# Mutating a minibinder against cytochrome b5

The target is cytochrome b5, with the sequence: MGKKEESENQVKYYRLEEIQQHNSYKSTWLIIHNKIYDVTKFLEEHPGGEEVLGEQAGGDATESFEDVGHSTDAREMTSTYLIGELHPVSIILCLFN

The starting design is a 63-residue minibinder: PEKLVKKLKKAFAKYNPKLGEAFDRAVKRGEPPEEVAMSIVESDPDAPKAVRELAEEEEEESQ

A model of the two together, with the target as the first chain:
Amino acid sequence: MGKKEESENQVKYYRLEEIQQHNSYKSTWLIIHNKIYDVTKFLEEHPGGEEVLGEQAGGDATESFEDVGHSTDAREMTSTYLIGELHPVSIILCLFN
Amino acid sequence: PEKLVKKLKKAFAKYNPKLGEAFDRAVKRGEPPEEVAMSIVESDPDAPKAVRELAEEEEEESQ
């Protein structure tokens, strides 16, 4: 039983609790501008290049990302490793915190 | 927090005036604004967009 979904872009939402579990070299997720990136393989392929971003594993790396600028590697990261967006419930919690 | 509550009401109302009204009434009854907003997000498909737009505006204001 399938419904055609081509015309609707489905966004996968992740809550903070799940994202925070991906905080190690074995699995590293980052929040950048409320979008979620699994950068585990990226960091393995670029040792030392984006090290400051790895320090934000499982958390919000927006400020660190803006500090490293918009390098070719940063553009590859944001174009290739996006897995979803921060859940609106988690956004509300962050806004009121 | 009073500014954020007003911004949230406006954000919901932009997408659906009834959502802005429901949010406002619940907060005025003394319900915690973050809980009301989360409930609206869980029940209405337009509310997620309102919350994301507000978050983007808040980032711009902090720069």
């Amino acid at each position: 039983m399938g419904k055609k979904e081509e015309s609707e872009n489905q966004v996968k939402y992740y809550r903070l609790e799940e994202i925070q579990q991906h905080n190690s070299y074995k699995s590293t997720w980052l929040i950048i501008h409320n979008k979620i990136y699994d950068v585990t393989k990226f960091l393995e392929e670029h040792p030392g290049g984006e090290e400051v971003l790895g320090e934000q594993a499982g958390g919000d790396a927006t400020e660190s990302f803006e500090d490293v600028g918009h390098s070719t590697d940063a553009r590859e990261m944001t174009s290739t490793y996006l897995i979803g967006e921060l859940h609106p419930v988690s956004i509300i919690l962050c806004l009121f915190n | 927090p009073e500014k954020l509550v007003k911004k949230l009401k406006k954000a919901f109302a932009k997408y659906n005036p009834k959502l802005g009204e429901a949010f406002d009434r619940a907060v005025k009854r003394g319900e915690p604004p973050e809980e009301v907003a989360m409930s609206i997000v869980e029940s209405d498909p337009d509310a997620p967009k309102a919350v994301r737009e507000l978050a983007e505006e808040e980032e711009e204001e902090s720069q």

The site centres on a hydrophobic helical stretch of the target: P88, V89, I91, I92, L93, L95 and F96. Binder helix 1 meets its C-terminal end, while helices 3 and 4 lie along it. At the rim, binder E42 and R52 form salt bridges with target R15 and E85, respectively, and binder E59 hydrogen-bonds to target H33.

All structures and binding effects here are computed predictions, which experiments might contradict. Each mutant is made from the best binder so far, called the template.

## 1. V5E+A37Q+E42V

The V5E+A37Q+E42V mutant is predicted to bind far more weakly than the starting design. It has no reliable modelled placement. In the template, binder V5 touches target F96, A37 sits against target I92, and E42 pairs with target R15. Polar groups at two hydrophobic contacts are a plausible cause, although the three effects cannot be separated.

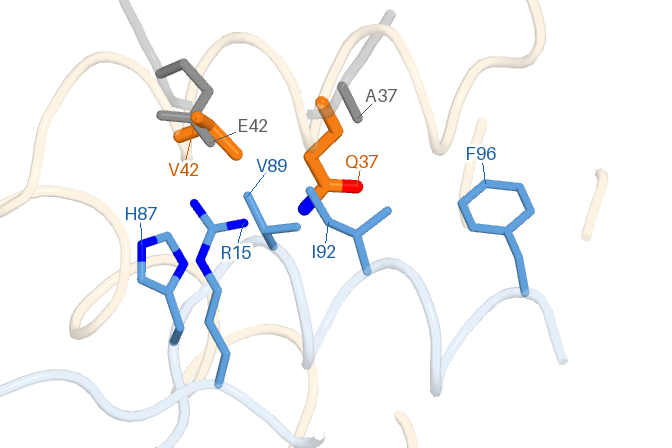
E42V and A37Q, overlaid on the template's pose near target R15, V89 and I92, with old side chains gray, new ones orange and target residues blue. Each close-up shows one of several predicted models, with close polar atoms joined by dashes; some don't hold up in repeat predictions, and the text doesn't count them.

## 2. L4Q+V51I+R52Y

Checked in silico, L4Q+V51I+R52Y makes little difference. Binder Q4 and I51 keep their predecessors' partners. Y52 trades the salt bridge for packing against target Y13, E85, P88 and I91 and a hydrogen bond to the target L86 backbone, while binder E58 leaves target L95. Gains and losses may cancel, and the template stays.

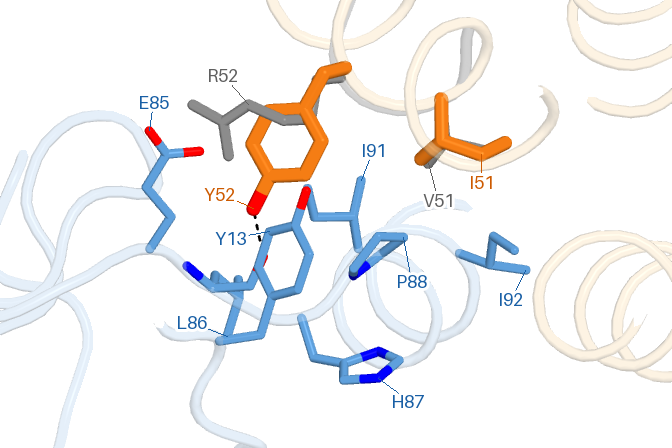
R52Y and V51I beside target Y13, E85, L86, P88 and I91.

## 3. E58M+E59D+S62N

The binder is altered by E58M+E59D+S62N, and its predicted grip tightens. On helix 4, M58 replaces a charged side chain against target L95, probably a better match for leucine. The shorter D59 keeps the hydrogen bond to target H33 and now also packs against it. Binder position 62 makes no lasting contact either way. This mutant becomes the template.

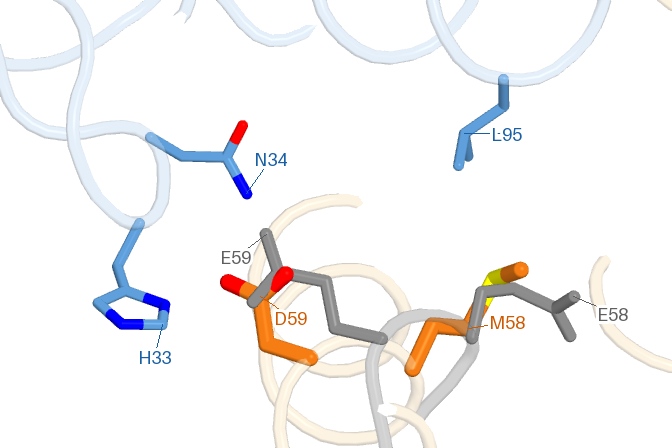
E59D and E58M with target H33, N34 and L95.

## 4. K7R+E34K+P48A

With K7R+E34K+P48A, the binder is predicted to hold the target more firmly. Binder K34 still meets target F96, A48 still meets target P88, and position 7 remains without a stable partner. These unchanged contacts do not explain the gain. All three mutations are carried forward.

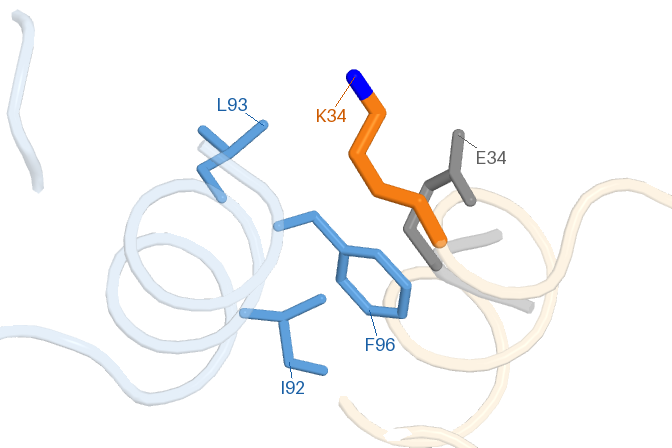
E34K near target I92, L93 and F96.

## 5. M38D+V41S+A55E

For M38D+V41S+A55E, computed binding is far weaker than the template's, and no convincing complex emerges. Binder M38 and V41, on helix 3, normally cover target P88, V89, I92 and L93 between them, while A55 rests on target I91. Two carboxylates and a hydroxyl would probably shed water here without finding compensating partners.

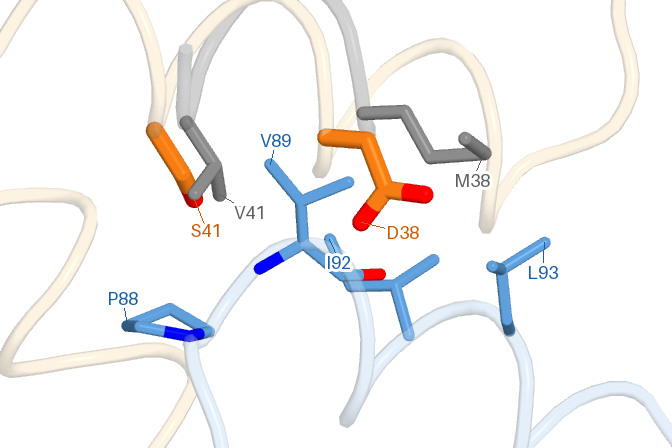
M38D and V41S, overlaid on the template's pose against target P88, V89, I92 and L93.

## 6. K34E+M38I+D59A

In silico, K34E+M38I+D59A looks like a step down. Binder E34 and I38 keep the same partners, but A59 cannot hydrogen-bond to target H33 and only grazes it. Elsewhere, binder V41 loses target V89, E42 its salt bridge, and V51 target P88. Both the missing hydrogen bond and disturbed packing may contribute.

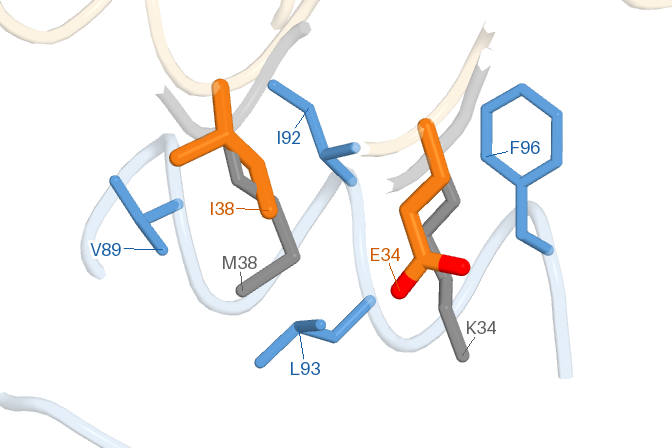
M38I and K34E with target V89, I92, L93 and F96.

## 7. L8F+M38I+M58Q

Introducing L8F+M38I+M58Q loosens the modelled grip. Binder F8 reaches target I92 and L95 as well as F96, Q58 stays on target L95, and I38 keeps its neighbours. However, binder V41 and E42 both leave target V89, and the salt bridge to target R15 breaks. Similar losses in both M38I mutants suggest that β-branching shifts helix 3, though neither isolates it.

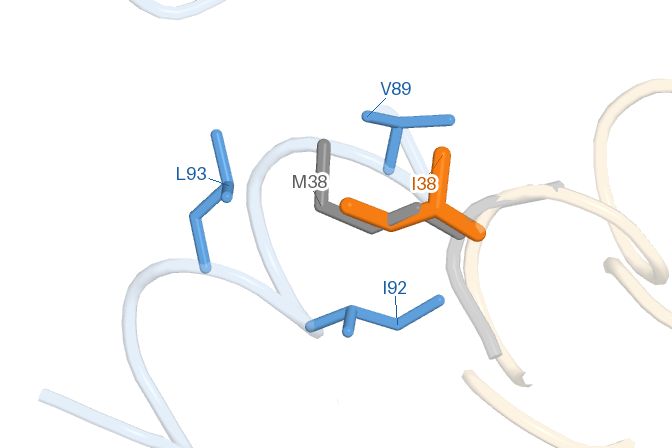
M38I against target V89, I92 and L93.

## 8. L4Y+A37M

With L4Y+A37M, the binder is expected to hold far less firmly, and its position is uncertain. In the template, binder L4 lies against target L95 and F96, and A37 against target I92. Methionine is hydrophobic, so crowding at position 37 is a likelier problem than polarity. The bulkier Y4 may also interfere.

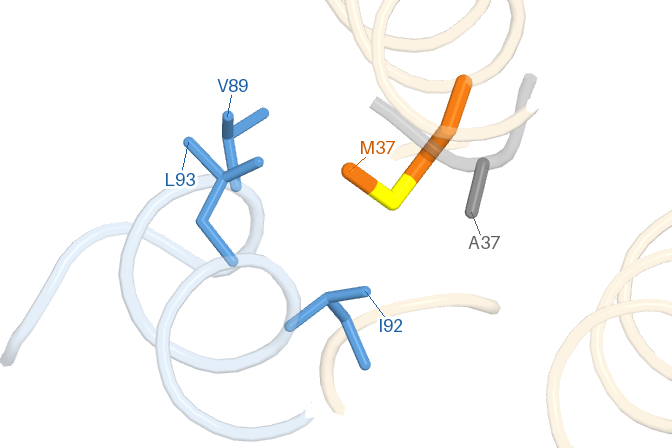
A37M near target V89, I92 and L93.

## 9. L4M+E42Y

The L4M+E42Y mutant has far weaker predicted binding than the template. Binder M4 preserves the contacts with target L95 and F96, whereas Y42 gives up the salt bridge and only brushes target R15 and V89. This points tentatively to a poor fit for the aromatic ring.

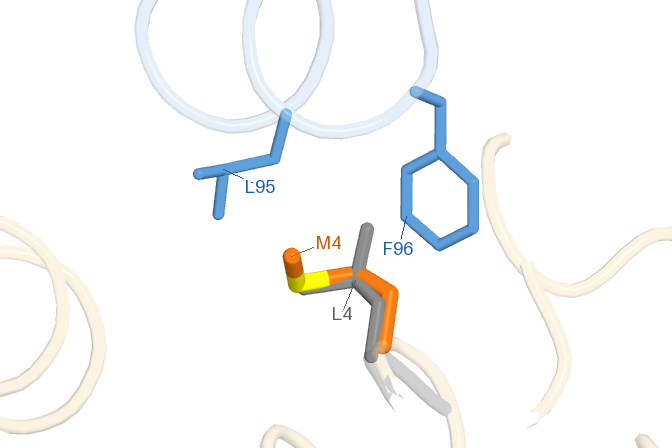
L4M beside target L95 and F96.

## 10. E42S+A48R

By computation, E42S+A48R comes out about even, so the template is retained. Binder S42 loses the salt bridge to target R15 and scarcely reaches target V89, while R48, like alanine, rests on target P88. Either the bridge is dispensable or R48 compensates, so its loss alone may not explain the earlier declines.

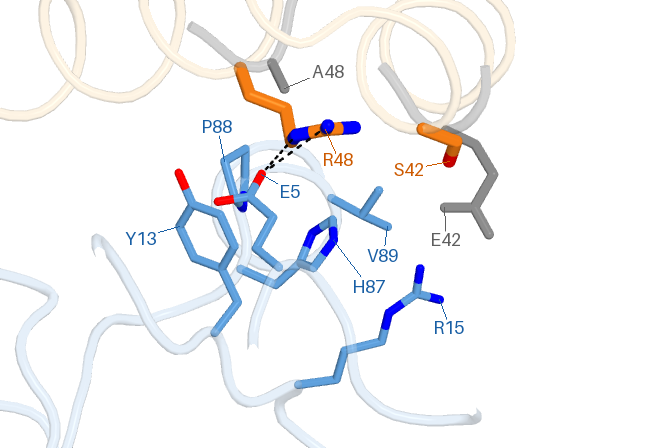
E42S and A48R with target Y13, R15, P88 and V89.

## 11. K34R+R52A+A55T

The binder receives K34R+R52A+A55T, and its predicted grip slackens. R34 adds a contact with target L93, and binder L8 gains target I92. However, A52 loses arginine's hydrogen bond to target Y13 and its packing on target P88, and T55 only skims target I91 and N34. The losses on helix 4 appear to outweigh the gains.

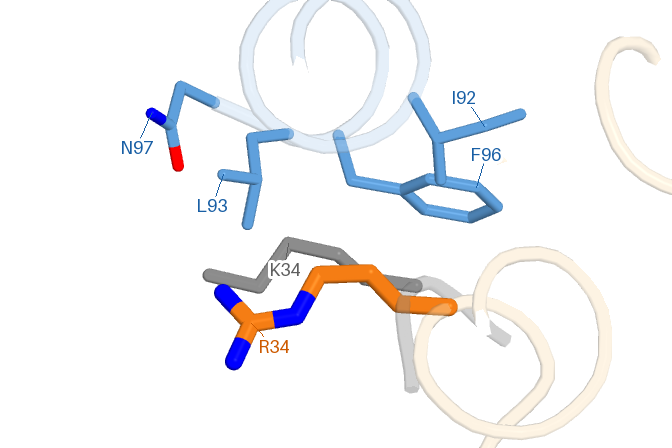
K34R near target I92, L93, F96 and N97.

## 12. K34I+V41N

With K34I+V41N, the modelled hold is far less firm, with no dependable binding arrangement. Binder K34 ordinarily touches target F96, and V41 nestles among target P88, V89 and I92. Burying asparagine's amide in that nonpolar cluster is the likelier cause, though I34 may share responsibility.

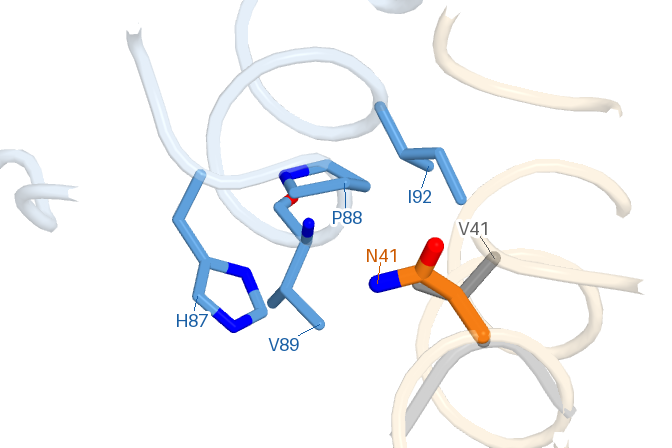
V41N, overlaid on the template's pose near target P88, V89 and I92.

## 13. K34G+V51W+Q63Y

Predicted binding of K34G+V51W+Q63Y falls far below the template's, and the mutant cannot be placed with confidence. Binder V51 fits against target P88, I91 and I92, where isoleucine is accommodated but tryptophan is probably too large. G34 also removes a side chain from target F96, while Y63 replaces a residue that hardly reaches target H33.

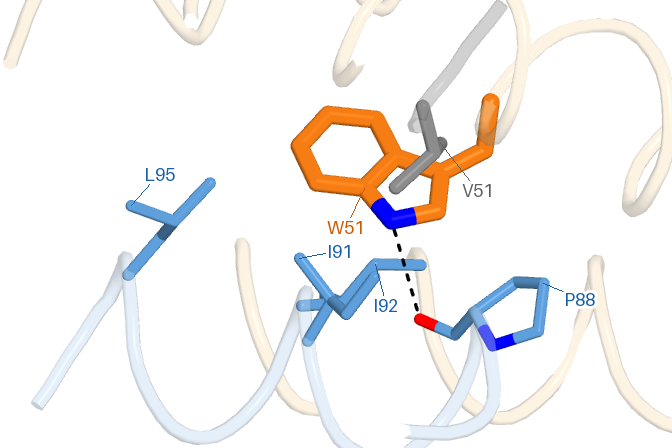
V51W with target P88, I91, I92 and L95.

## 14. A37D+V41K+D59L

Evaluated in silico, A37D+V41K+D59L looks like a large step down and yields no trustworthy complex. Charges replace binder A37 and V41, which both face target I92, and L59 cannot keep aspartate's hydrogen bond to target H33. Charge on the hydrophobic face is probably the larger penalty.

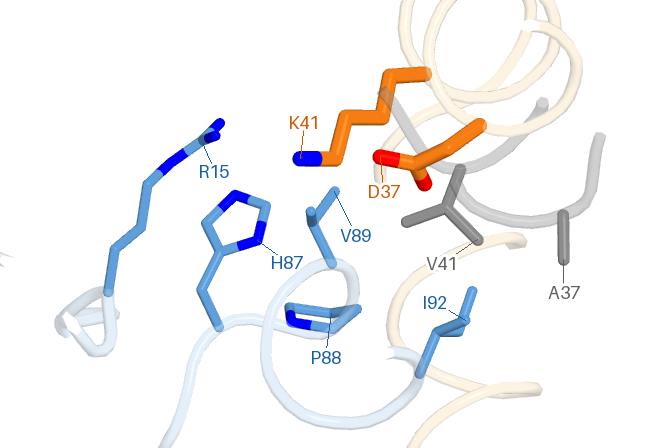
V41K and A37D, overlaid on the template's pose near target R15, P88, V89 and I92.

## 15. L4W+L8K

Altering the binder by L4W+L8K greatly loosens its computed grip. On helix 1, W4 keeps target F96 but loses target L95, which K8 merely grazes after leaving target F96. Binder F23 now meets target F96, and K34 meets target L93. The leucine pair apparently covers this nonpolar end better than a bulky ring and a charge do.

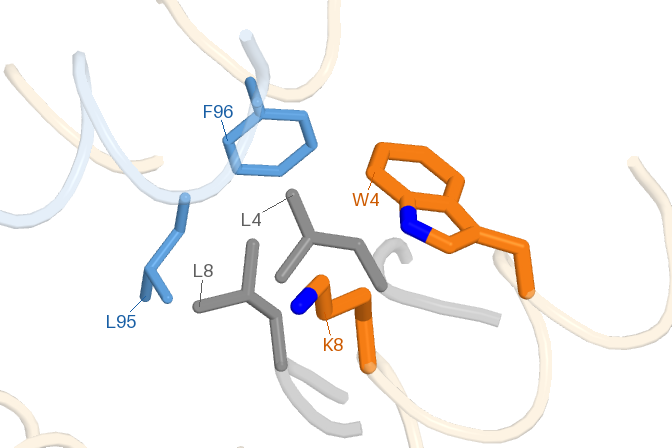
L4W and L8K beside target L95 and F96, with the template overlaid on the new pose.

## 16. A55G+E56A

With A55G+E56A, the binder is predicted to hold more firmly. Position 55 gives up packing on target I91 and gains a backbone hydrogen bond to target N34. A56 lightly touches that same residue, whereas E56 has no stable contact. Smaller side chains may let helix 4 approach the target loop. Both mutations are kept.

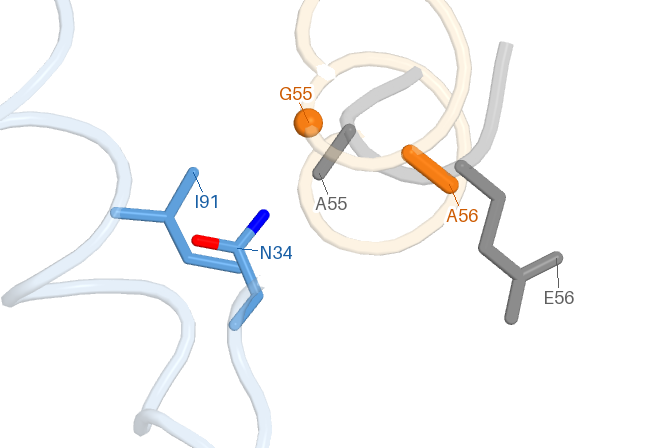
A55G and E56A with target N34 and I91.

## What the target asks of a binder

The best design is mutant 16: PEKLVKRLKKAFAKYNPKLGEAFDRAVKRGEPPKEVAMSIVESDPDAAKAVRELGAEMDEENQ

It carries K7R+E34K+P48A+A55G+E56A+E58M+E59D+S62N. Its predicted binding is far better than the starting design's, and its interface is modelled with confidence.

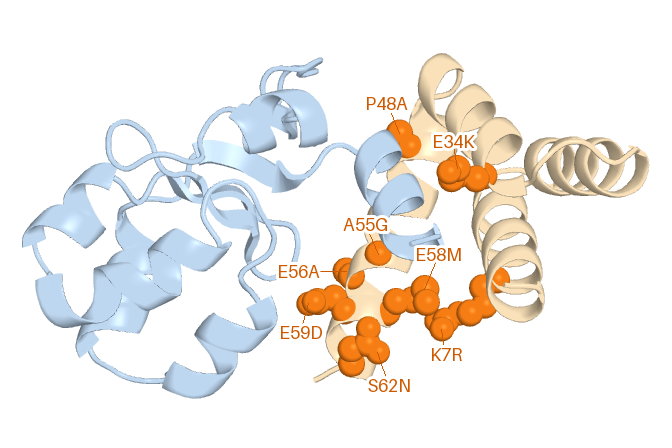
The final complex, with the target pale blue, the binder pale orange and side chains that differ from the start as orange spheres.

The predictions favor a close-fitting nonpolar centre: binder A37, M38, V41 and V51 against the target helix from P88 to L93. Position 37 seems to need a small side chain, 38 a flexible one, and 41 and 51 compact aliphatic ones. Binder L4, L8 and M58 cover target L95 and F96, although glutamine appears tolerable at position 4.

At the rim, the favored design makes hydrogen bonds from binder R52 to target Y13, from the G55 backbone to target N34, and from D59 to target H33. The salt bridge from binder E42 to target R15 appears more negotiable.

Because every mutant combines changes, these preferences remain inferences. The predictions argue against polar or charged groups in the centre, bulky residues at binder positions 37, 42 and 51, and stripping away the rim's hydrogen bonds.